Interviewer: An arginine on one helix of PhnG, a subunit of alpha-D-ribose 1-methylphosphonate 5-triphosphate synthase, sits beside an exposed strand edge and a patch of nonpolar side chains. That is the site for our binder, a nanobody.

The target sequence is: MTSGEVHEQERRKAAMAVLAHASGEDIVRLMATSGLPLDAEMLRGPECGLVTVRGRIGGGGAPFNVGEASVTRATARVASGVVGHAYALGRDKEKARLAAIADALWQEPEHQETLEAKVLAPLRQGLDQARDVKRAETAATKVDFFTMVRGED

The starting nanobody is: QVQLQESGGGLVQAGGSLRLSCTVSGRTFSTILSGWFRQAAGKGREFVAAMSSDGSKTYHTDSVKGRFTISKDSAKNTMYLQMNSLKPEDTAVYYCAHLASYSSGGSDYTYYNWGQGTQVTVSS

The predicted pose of the binder on its target:
Amino acid sequence: MTSGEVHEQERRKAAMAVLAHASGEDIVRLMATSGLPLDAEMLRGPECGLVTVRGRIGGGGAPFNVGEASVTRATARVASGVVGHAYALGRDKEKARLAAIADALWQEPEHQETLEAKVLAPLRQGLDQARDVKRAETAATKVDFFTMVRGED
Amino acid sequence: QVQLQESGGGLVQAGGSLRLSCTVSGRTFSTILSGWFRQAAGKGREFVAAMSSDGSKTYHTDSVKGRFTISKDSAKNTMYLQMNSLKPEDTAVYYCAHLASYSSGGSDYTYYNWGQGTQVTVSS
């Protein structure tokens, strides 16, 4: 994998982390009003499942099960055939649906700029404002991408 | 297939008012968000106003806040855009749109439905 490919994957993960931390209502509003082509076939979900949450005592101890959390996942194929994926903590199906579509659109050069300007930048600005109030630290906004999905029923 | 039909456009003097209507016909789908867009001659399509599926939340682009109001009559399957204090820069073709989801043949789809558009012309 080249340096350029690693940088592009890091940019994609960072962009999708903005969607993971944003409210579903804001994502629906901004995606729907962006003018982006949102037509898609859902190859998976949106569907809810449970994941095991694991932790460590003192940072160095053996991991143990803390409990279970709800996760919603989706996979979308947009009109170009590009496939996007998303996971969202909780049971917000429309958030996962639109985040998966956004992930696909982000991979398309002709749509990446619009997605950034109309969706990601406004969301990022809102997250920065919450952090400035000192109640939304980076640690409190754990990335959903590390949550393992288990026991799908 | 669902069809969206706009009406209520026309010619009006600056400062005047118009009410646009968008009527849904055909099969009703799960609407995620619905609203109005406009396209002035030689420009791209831009967002004007939108509402959530249950009508509890509305959104307006800054240039129309306080002048335009989006609403709906669920019994008539009709969405409205009340446009007051119209300005020449509001001149455009206005489109209603629905972002919707539906299931067909075991697959789930997301797509926009668009109307044909109605011309609004505001003279100075």
């Amino acid at each position: 994998m080249t340096s350029g490919e690693v940088h592009e994957q890091e940019r994609r993960k960072a962009a999708m982390a903005v969607l993971a931390h944003a409210s579903g209502e804001d994502i629906v509003r901004l995606m729907a009003t962006s003018g982006l082509p949102l037509d898609a076939e859902m190859l998976r979900g949106p569907e809810c499942g449970l994941v095991t949450v694991r932790g460590r005592i003192g940072g160095g101890g053996a991991p143990f099960n803390v409990g279970e959390a709800s996760v919603t996942r989706a996979t979308a194929r947009v009109a170009s055939g590009v496939v996007g994926h998303a996971y969202a903590l909780g049971r917000d199906k429309e958030k996962a649906r639109l985040a998966a579509i956004a992930d696909a659109l982000w991979q398309e050069p002709e749509h990446q700029e619009t997605l950034e300007a109309k969706v990601l930048a406004p969301l990022r600005q809102g997250l920065d404002q919450a952090r400035d109030v000192k109640r939304a630290e980076t640690a409190a906004t754990k990335v959903d991408f590390f949550t393992m999905v288990r026991g799908e029923d | 297939q669902v069809q969206l039909q706009e009406s209520g456009g026309g010619l009006v003097q600056a400062g005047g008012s118009l009410r646009l209507s968008c009527t849904v016909s055909g099969r009703t789908f799960s609407t995620i968000l619905s609203g109005w867009f406009r396209q002035a001659a030689g420009k791209g399509r831009e967002f004007v106003a939108a509402m959530s599926s249950d009508g509890s939340k509305t959104y307006h682009t800054d240039s129309v806040k306080g002048r335009f109001t989006i609403s709906k009559d669920s019994a008539k399957n009709t969405m409205y855009l009340q446009m007051n204090s119209l300005k020449p820069e509001d001149t455009a073709v206005y489109y209603c749109a629905h972002l919707a989801s539906y299931s067909s043949g075991g697959s789930d789809y997301t797509y926009y439905n668009w109307g044909q558009g109605t011309q609004v012309t505001v003279s100075s």

How do the two meet?

Designer: The binder's CDR3 pairs with the target strand at Ala40 and Met42 and reaches that arginine, Arg97. CDR1, CDR2 and two framework phenylalanines cover the target helix that runs through Glu25 and Thr33. Numbering is sequential along each chain, not by an antibody scheme. All structures and binding changes here are computed predictions, not laboratory measurements. Each mutant is compared with the reference, the best design so far.

Interviewer: In the binder's CDR3, Tyr109 lies against the target's Glu41. How does the Y109T mutant rank?

Designer: Below the reference in predicted binding, and its placement is uncertain. Threonine may be too short to cover the glutamate as the ring does.

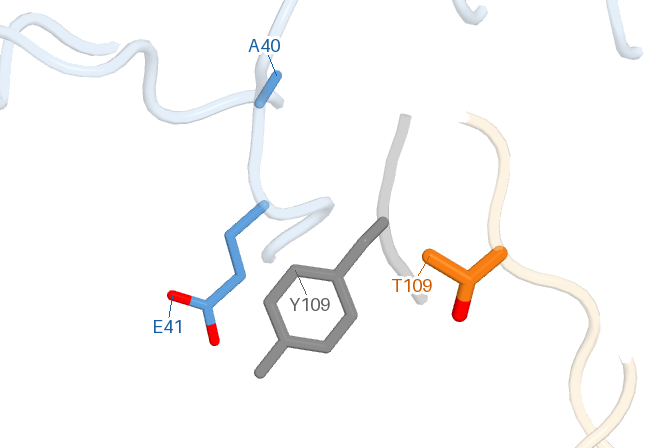
Y109T laid onto the reference pose near Ala40 and Glu41, with the old side chain gray, the new one orange and target residues blue. These views use one predicted model apiece and draw its polar contacts as dashes; the text counts only contacts that most of the models share.

Interviewer: Leu99, also in CDR3, touches the target's Ala32 and Leu38. Does L99M improve affinity?

Designer: No, predicted affinity drops. No reliable pose emerges, but the longer, more flexible methionine perhaps fits this nonpolar patch less neatly.

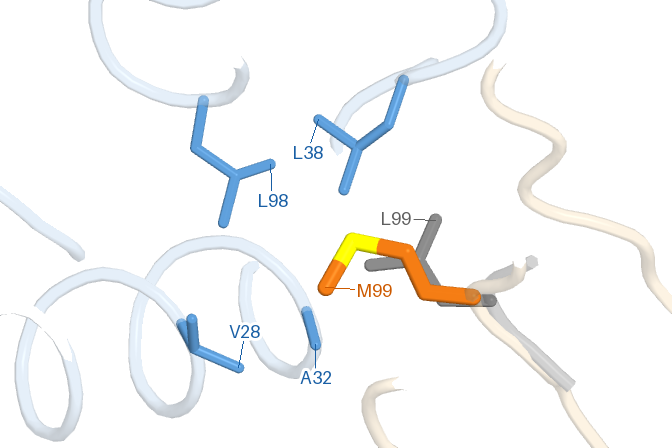
L99M with target residues Val28, Ala32, Leu38 and Leu98.

Interviewer: CDR3's Thr110 pairs backbones with the target's Ala40, hydrogen-bonds to Arg97, and rests against both that arginine and Ile101. How does T110H change binding?

Designer: It is predicted to erode binding severely, leaving the docking unresolved. A histidine ring is probably too bulky for a spot that suits a small hydroxyl and methyl group.

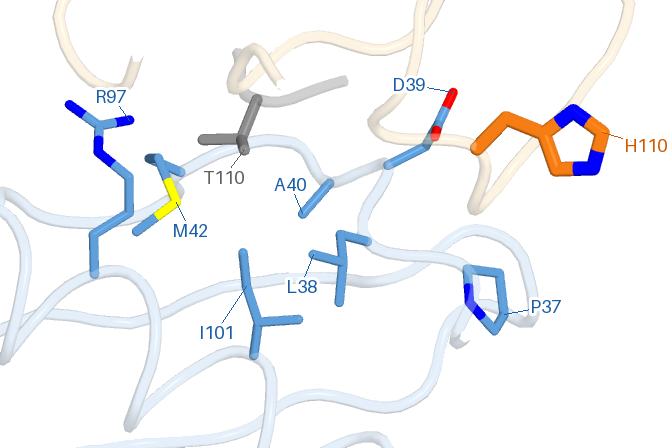
T110H laid onto the reference pose, with target residues including Ala40, Arg97 and Ile101.

Interviewer: Ile32 in CDR1 leans on the target's Glu94. Does the I32E mutant bind more tightly?

Designer: No, modelled binding is far weaker. There is no dependable structure to inspect, though repulsion between the two glutamates is a plausible cause.

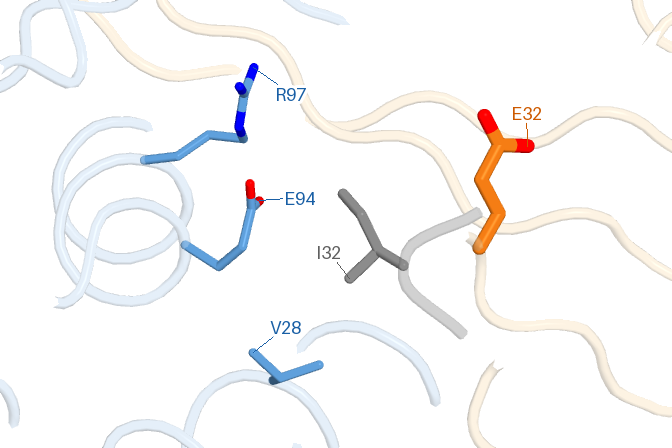
I32E laid onto the reference pose near target residues Val28, Glu94 and Arg97.

Interviewer: Its CDR1 neighbour Leu33 contacts the target's Ala32. Where does L33M rank?

Designer: Far above the reference in predicted binding, so this mutant becomes the reference. Met33 keeps Ala32 and also reaches the target's Arg29, while the binder's Tyr111 slips off the target's Asp39. The longer, unbranched side chain likely covers more of the helix.

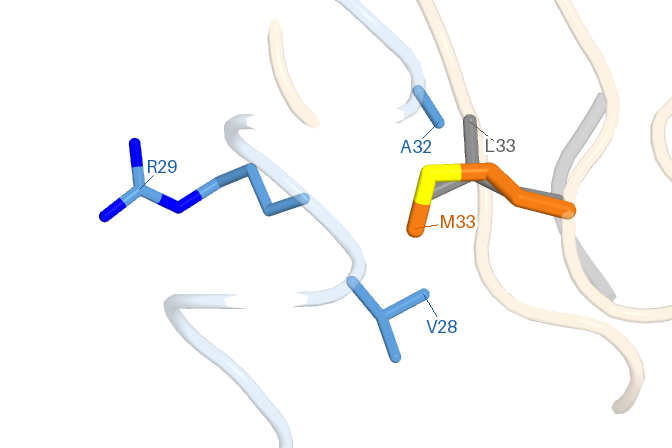
L33M with target residues Val28, Arg29 and Ala32.

Interviewer: With Met33 in place, the binder's Leu99 sits against the target's Leu38. Does L99Y raise affinity?

Designer: No, computed affinity falls sharply. Tyr99 touches the target's Leu38 and Leu98 and hydrogen-bonds to the Leu38 backbone, and the binder's Tyr111 regains Asp39. But binder residues Met33, Phe37 and Thr110 lose the target's Arg29, Thr33 and Ile101, respectively. The large ring seems to make room for itself at their expense.

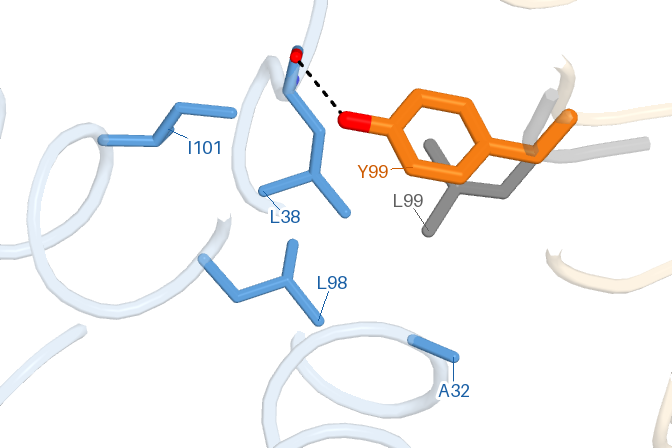
L99Y with target residues Ala32, Leu38, Leu98 and Ile101.

Interviewer: Tyr59 in CDR2 hydrogen-bonds to the target's Glu25 and lies along Arg29. What does Y59D do to binding?

Designer: It erodes predicted binding greatly, and no clear pose remains. Aspartate lacks the ring and the reach, and its charge may be unwelcome near Glu25.

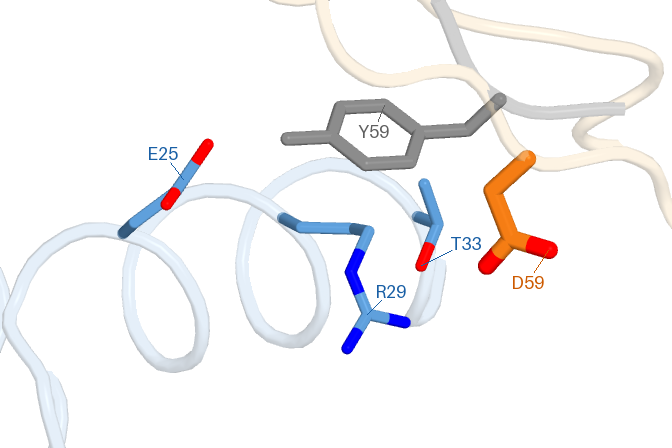
Y59D with target residues Glu25, Arg29 and Thr33.

Interviewer: CDR3's Tyr112 hydrogen-bonds to the backbone of the target's Ala32 and touches Leu38. Is Y112L a tighter binder?

Designer: Yes, it is predicted to bind more tightly, and Leu112 joins Met33 in the reference. It gives up the Ala32 bond, keeps Leu38 and gains a backbone hydrogen bond to the target's Asp39. A smaller hydrophobic side chain may let the main chain settle closer to that target loop.

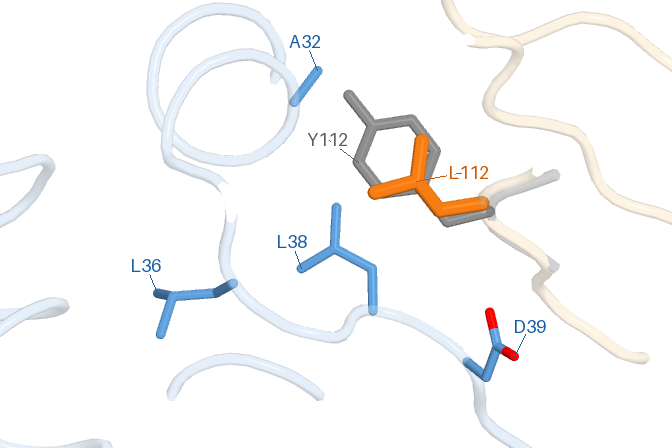
Y112L with target residues Ala32, Leu36, Leu38 and Asp39.

Interviewer: Ala50 in CDR2 only grazes the target's Thr33. How does A50T compare with the reference?

Designer: Far below it in modelled binding. Thr50 merely brushes the target's Arg29 and Thr33. Elsewhere, the binder's Ile32 and Met33 pick up the target's Val28, while Leu99 leaves the target's Ala32 and Leu112 leaves Leu38. The added bulk may tilt the nanobody off the nonpolar patch.

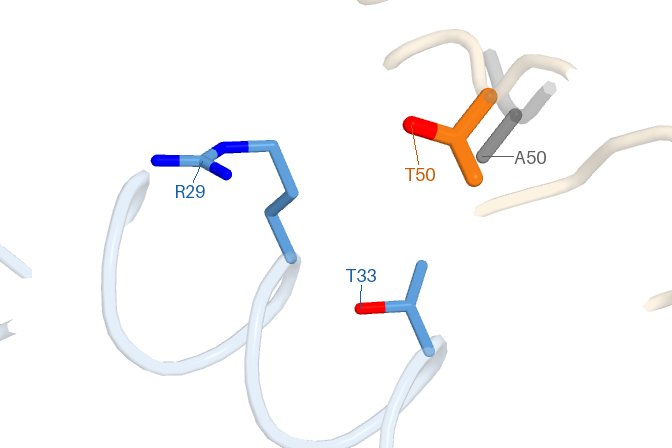
A50T with target residues Arg29 and Thr33.

Interviewer: Back at the binder's Tyr59, which spans the target's Glu25 and Arg29, does Y59Q improve affinity?

Designer: No, expected affinity drops steeply. Gln59 touches Arg29 and hydrogen-bonds to it, and the binder's Met33 gains the target's Val28, but the Glu25 bond is gone. Those gains apparently cannot replace a ring that holds a hydroxyl out to the glutamate.

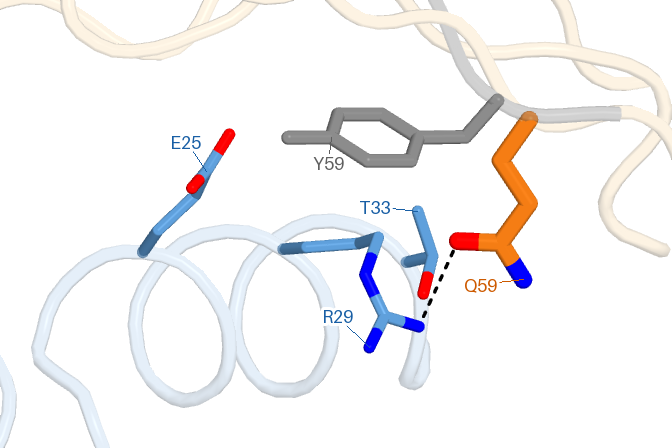
Y59Q with target residues Glu25, Arg29 and Thr33.

Interviewer: And how does Y59L, a nonpolar substitution for the same tyrosine, change binding?

Designer: It erodes binding heavily in the prediction, with no trustworthy placement. Leucine's side chain cannot hydrogen-bond to the target's Glu25, and hydrophobicity alone seems insufficient.

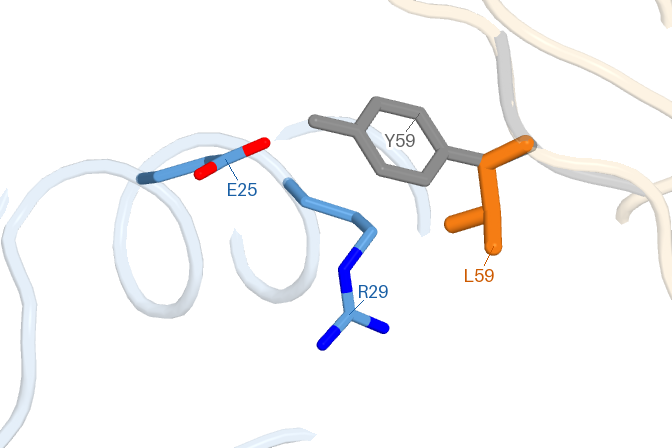
Y59L laid onto the reference pose near target residues Glu25 and Arg29.

Interviewer: CDR3's Asp108 pairs backbones with the target's Met42, rests against it, and forms a salt bridge with Arg97. Does D108K bind more tightly?

Designer: No, predicted binding is weaker. Lys108 preserves the Met42 contacts but loses the salt bridge, and its positive charge probably sits poorly near the arginine.

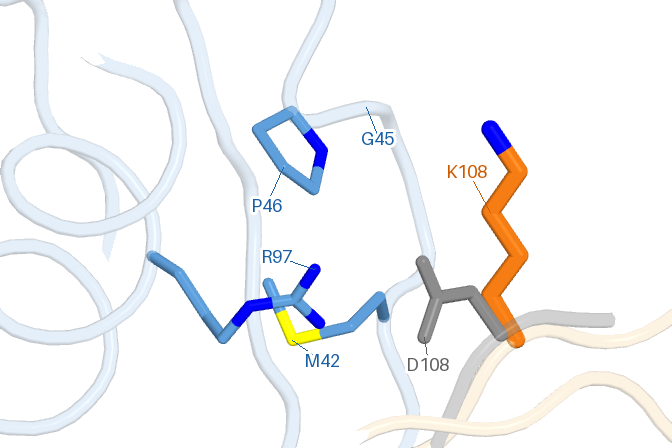
D108K with target residues Met42, Gly45, Pro46 and Arg97.

Interviewer: Where does D108N rank, with a neutral amide replacing that salt-bridging aspartate?

Designer: About level with the reference in computed binding, so Asp108 stays. Asn108 holds the target's Met42 as before and hydrogen-bonds to Arg97. This suggests that the arginine needs a compatible polar partner more than a full negative charge.

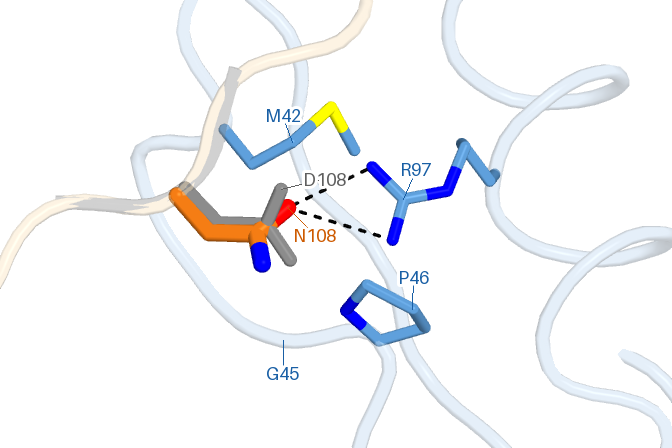
D108N with target residues Met42, Gly45, Pro46 and Arg97.

Interviewer: Ser52 in CDR2 has no consistent contact with the target. Does S52T improve affinity?

Designer: No, predicted affinity is essentially steady, and the reference stands. Thr52 finds no lasting partner either, so the extra methyl presumably matters little.

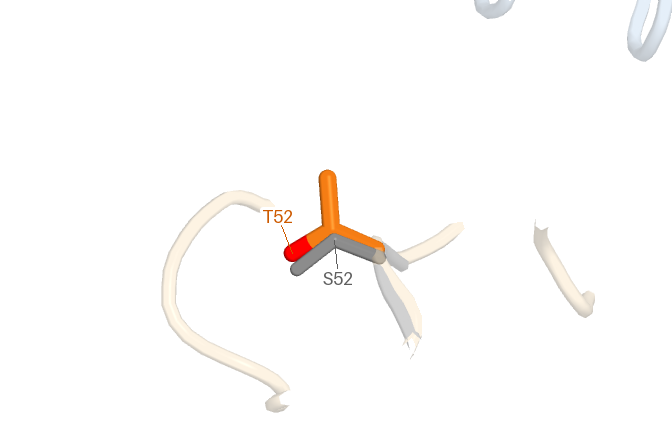
S52T, with no target residue near enough to be drawn.

Interviewer: The binder's Leu99 touches the target's Ala32 and Leu38 in the current reference. What does L99V do to binding?

Designer: It erodes modelled binding badly, and the pose becomes uncertain. Valine may be too short to span the patch. Taken with methionine and tyrosine, it points to a need for leucine's particular size and shape.

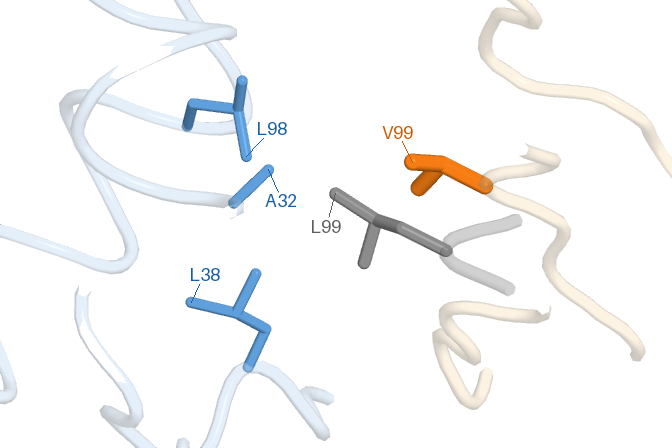
L99V with target residues Ala32, Leu38 and Leu98.

Interviewer: Y59K puts lysine where the binder's tyrosine meets the target's Glu25 and Arg29. Is binding tighter?

Designer: No, it is predicted to be far weaker, without a settled pose. Lysine could in principle pair with Glu25, but it would also bring positive charge toward Arg29. Like the other replacements here, it lacks the hydroxyl-bearing ring that seems to suit both neighbours.

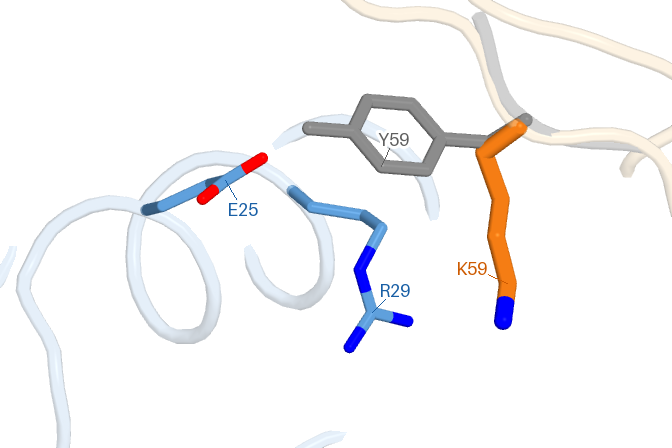
Y59K laid onto the reference pose near target residues Glu25 and Arg29.

Interviewer: CDR3's Tyr111, whose contact comes and goes between structures, lies against the target's Asp39 in this reference. How does Y111K rank?

Designer: Above the reference in predicted binding, so the substitution is kept. Lys111 forms a salt bridge with Asp39, and an opposite charge probably serves that carboxylate better than a loosely placed ring.

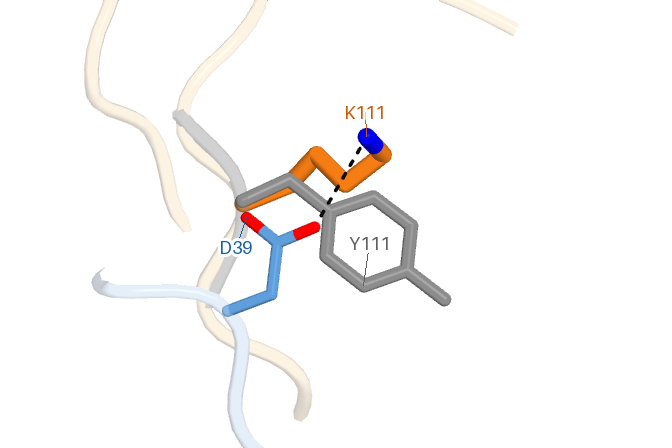
Y111K with target residue Asp39.

Interviewer: Which design comes out best overall?

Designer: The one carrying L33M, Y112L and Y111K. It is predicted to bind far better than the starting nanobody, and its interface is modelled with confidence.

Its sequence is: QVQLQESGGGLVQAGGSLRLSCTVSGRTFSTIMSGWFRQAAGKGREFVAAMSSDGSKTYHTDSVKGRFTISKDSAKNTMYLQMNSLKPEDTAVYYCAHLASYSSGGSDYTKLNWGQGTQVTVSS

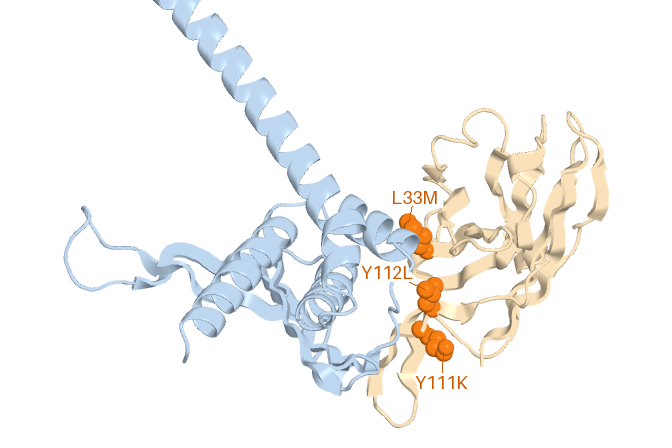
The whole final complex, with the target pale blue, the binder pale orange and the side chains that differ from the start as orange spheres.

Interviewer: What does this target want from a binder?

Designer: Along the target helix from Glu25 to Thr33, the predictions favor tyrosine at binder position 59 to serve both Glu25 and Arg29, methionine at 33 to reach Arg29 and Ala32, and a small alanine at 50. The binder's Phe37 and Phe47 cover Thr33, though no mutant tests them. Around the target's Leu38, leucines are favored at binder positions 99 and 112.

Along the target strand, the predictions favor a CDR3 that keeps its backbone pairing, with aspartate or asparagine at 108 and a compact threonine at 110 to engage Arg97. They also prefer tyrosine at 109 over the target's Glu41 and lysine at 111 opposite Asp39.

They disfavor like charges, as with glutamate at binder position 32 near the target's Glu94 or lysine at 108 near Arg97. They also disfavor extra bulk at binder positions 50 and 110, and every replacement tried for Tyr59 and Leu99. A substitution that gains contacts can still lower predicted binding when it gives up the ones already there.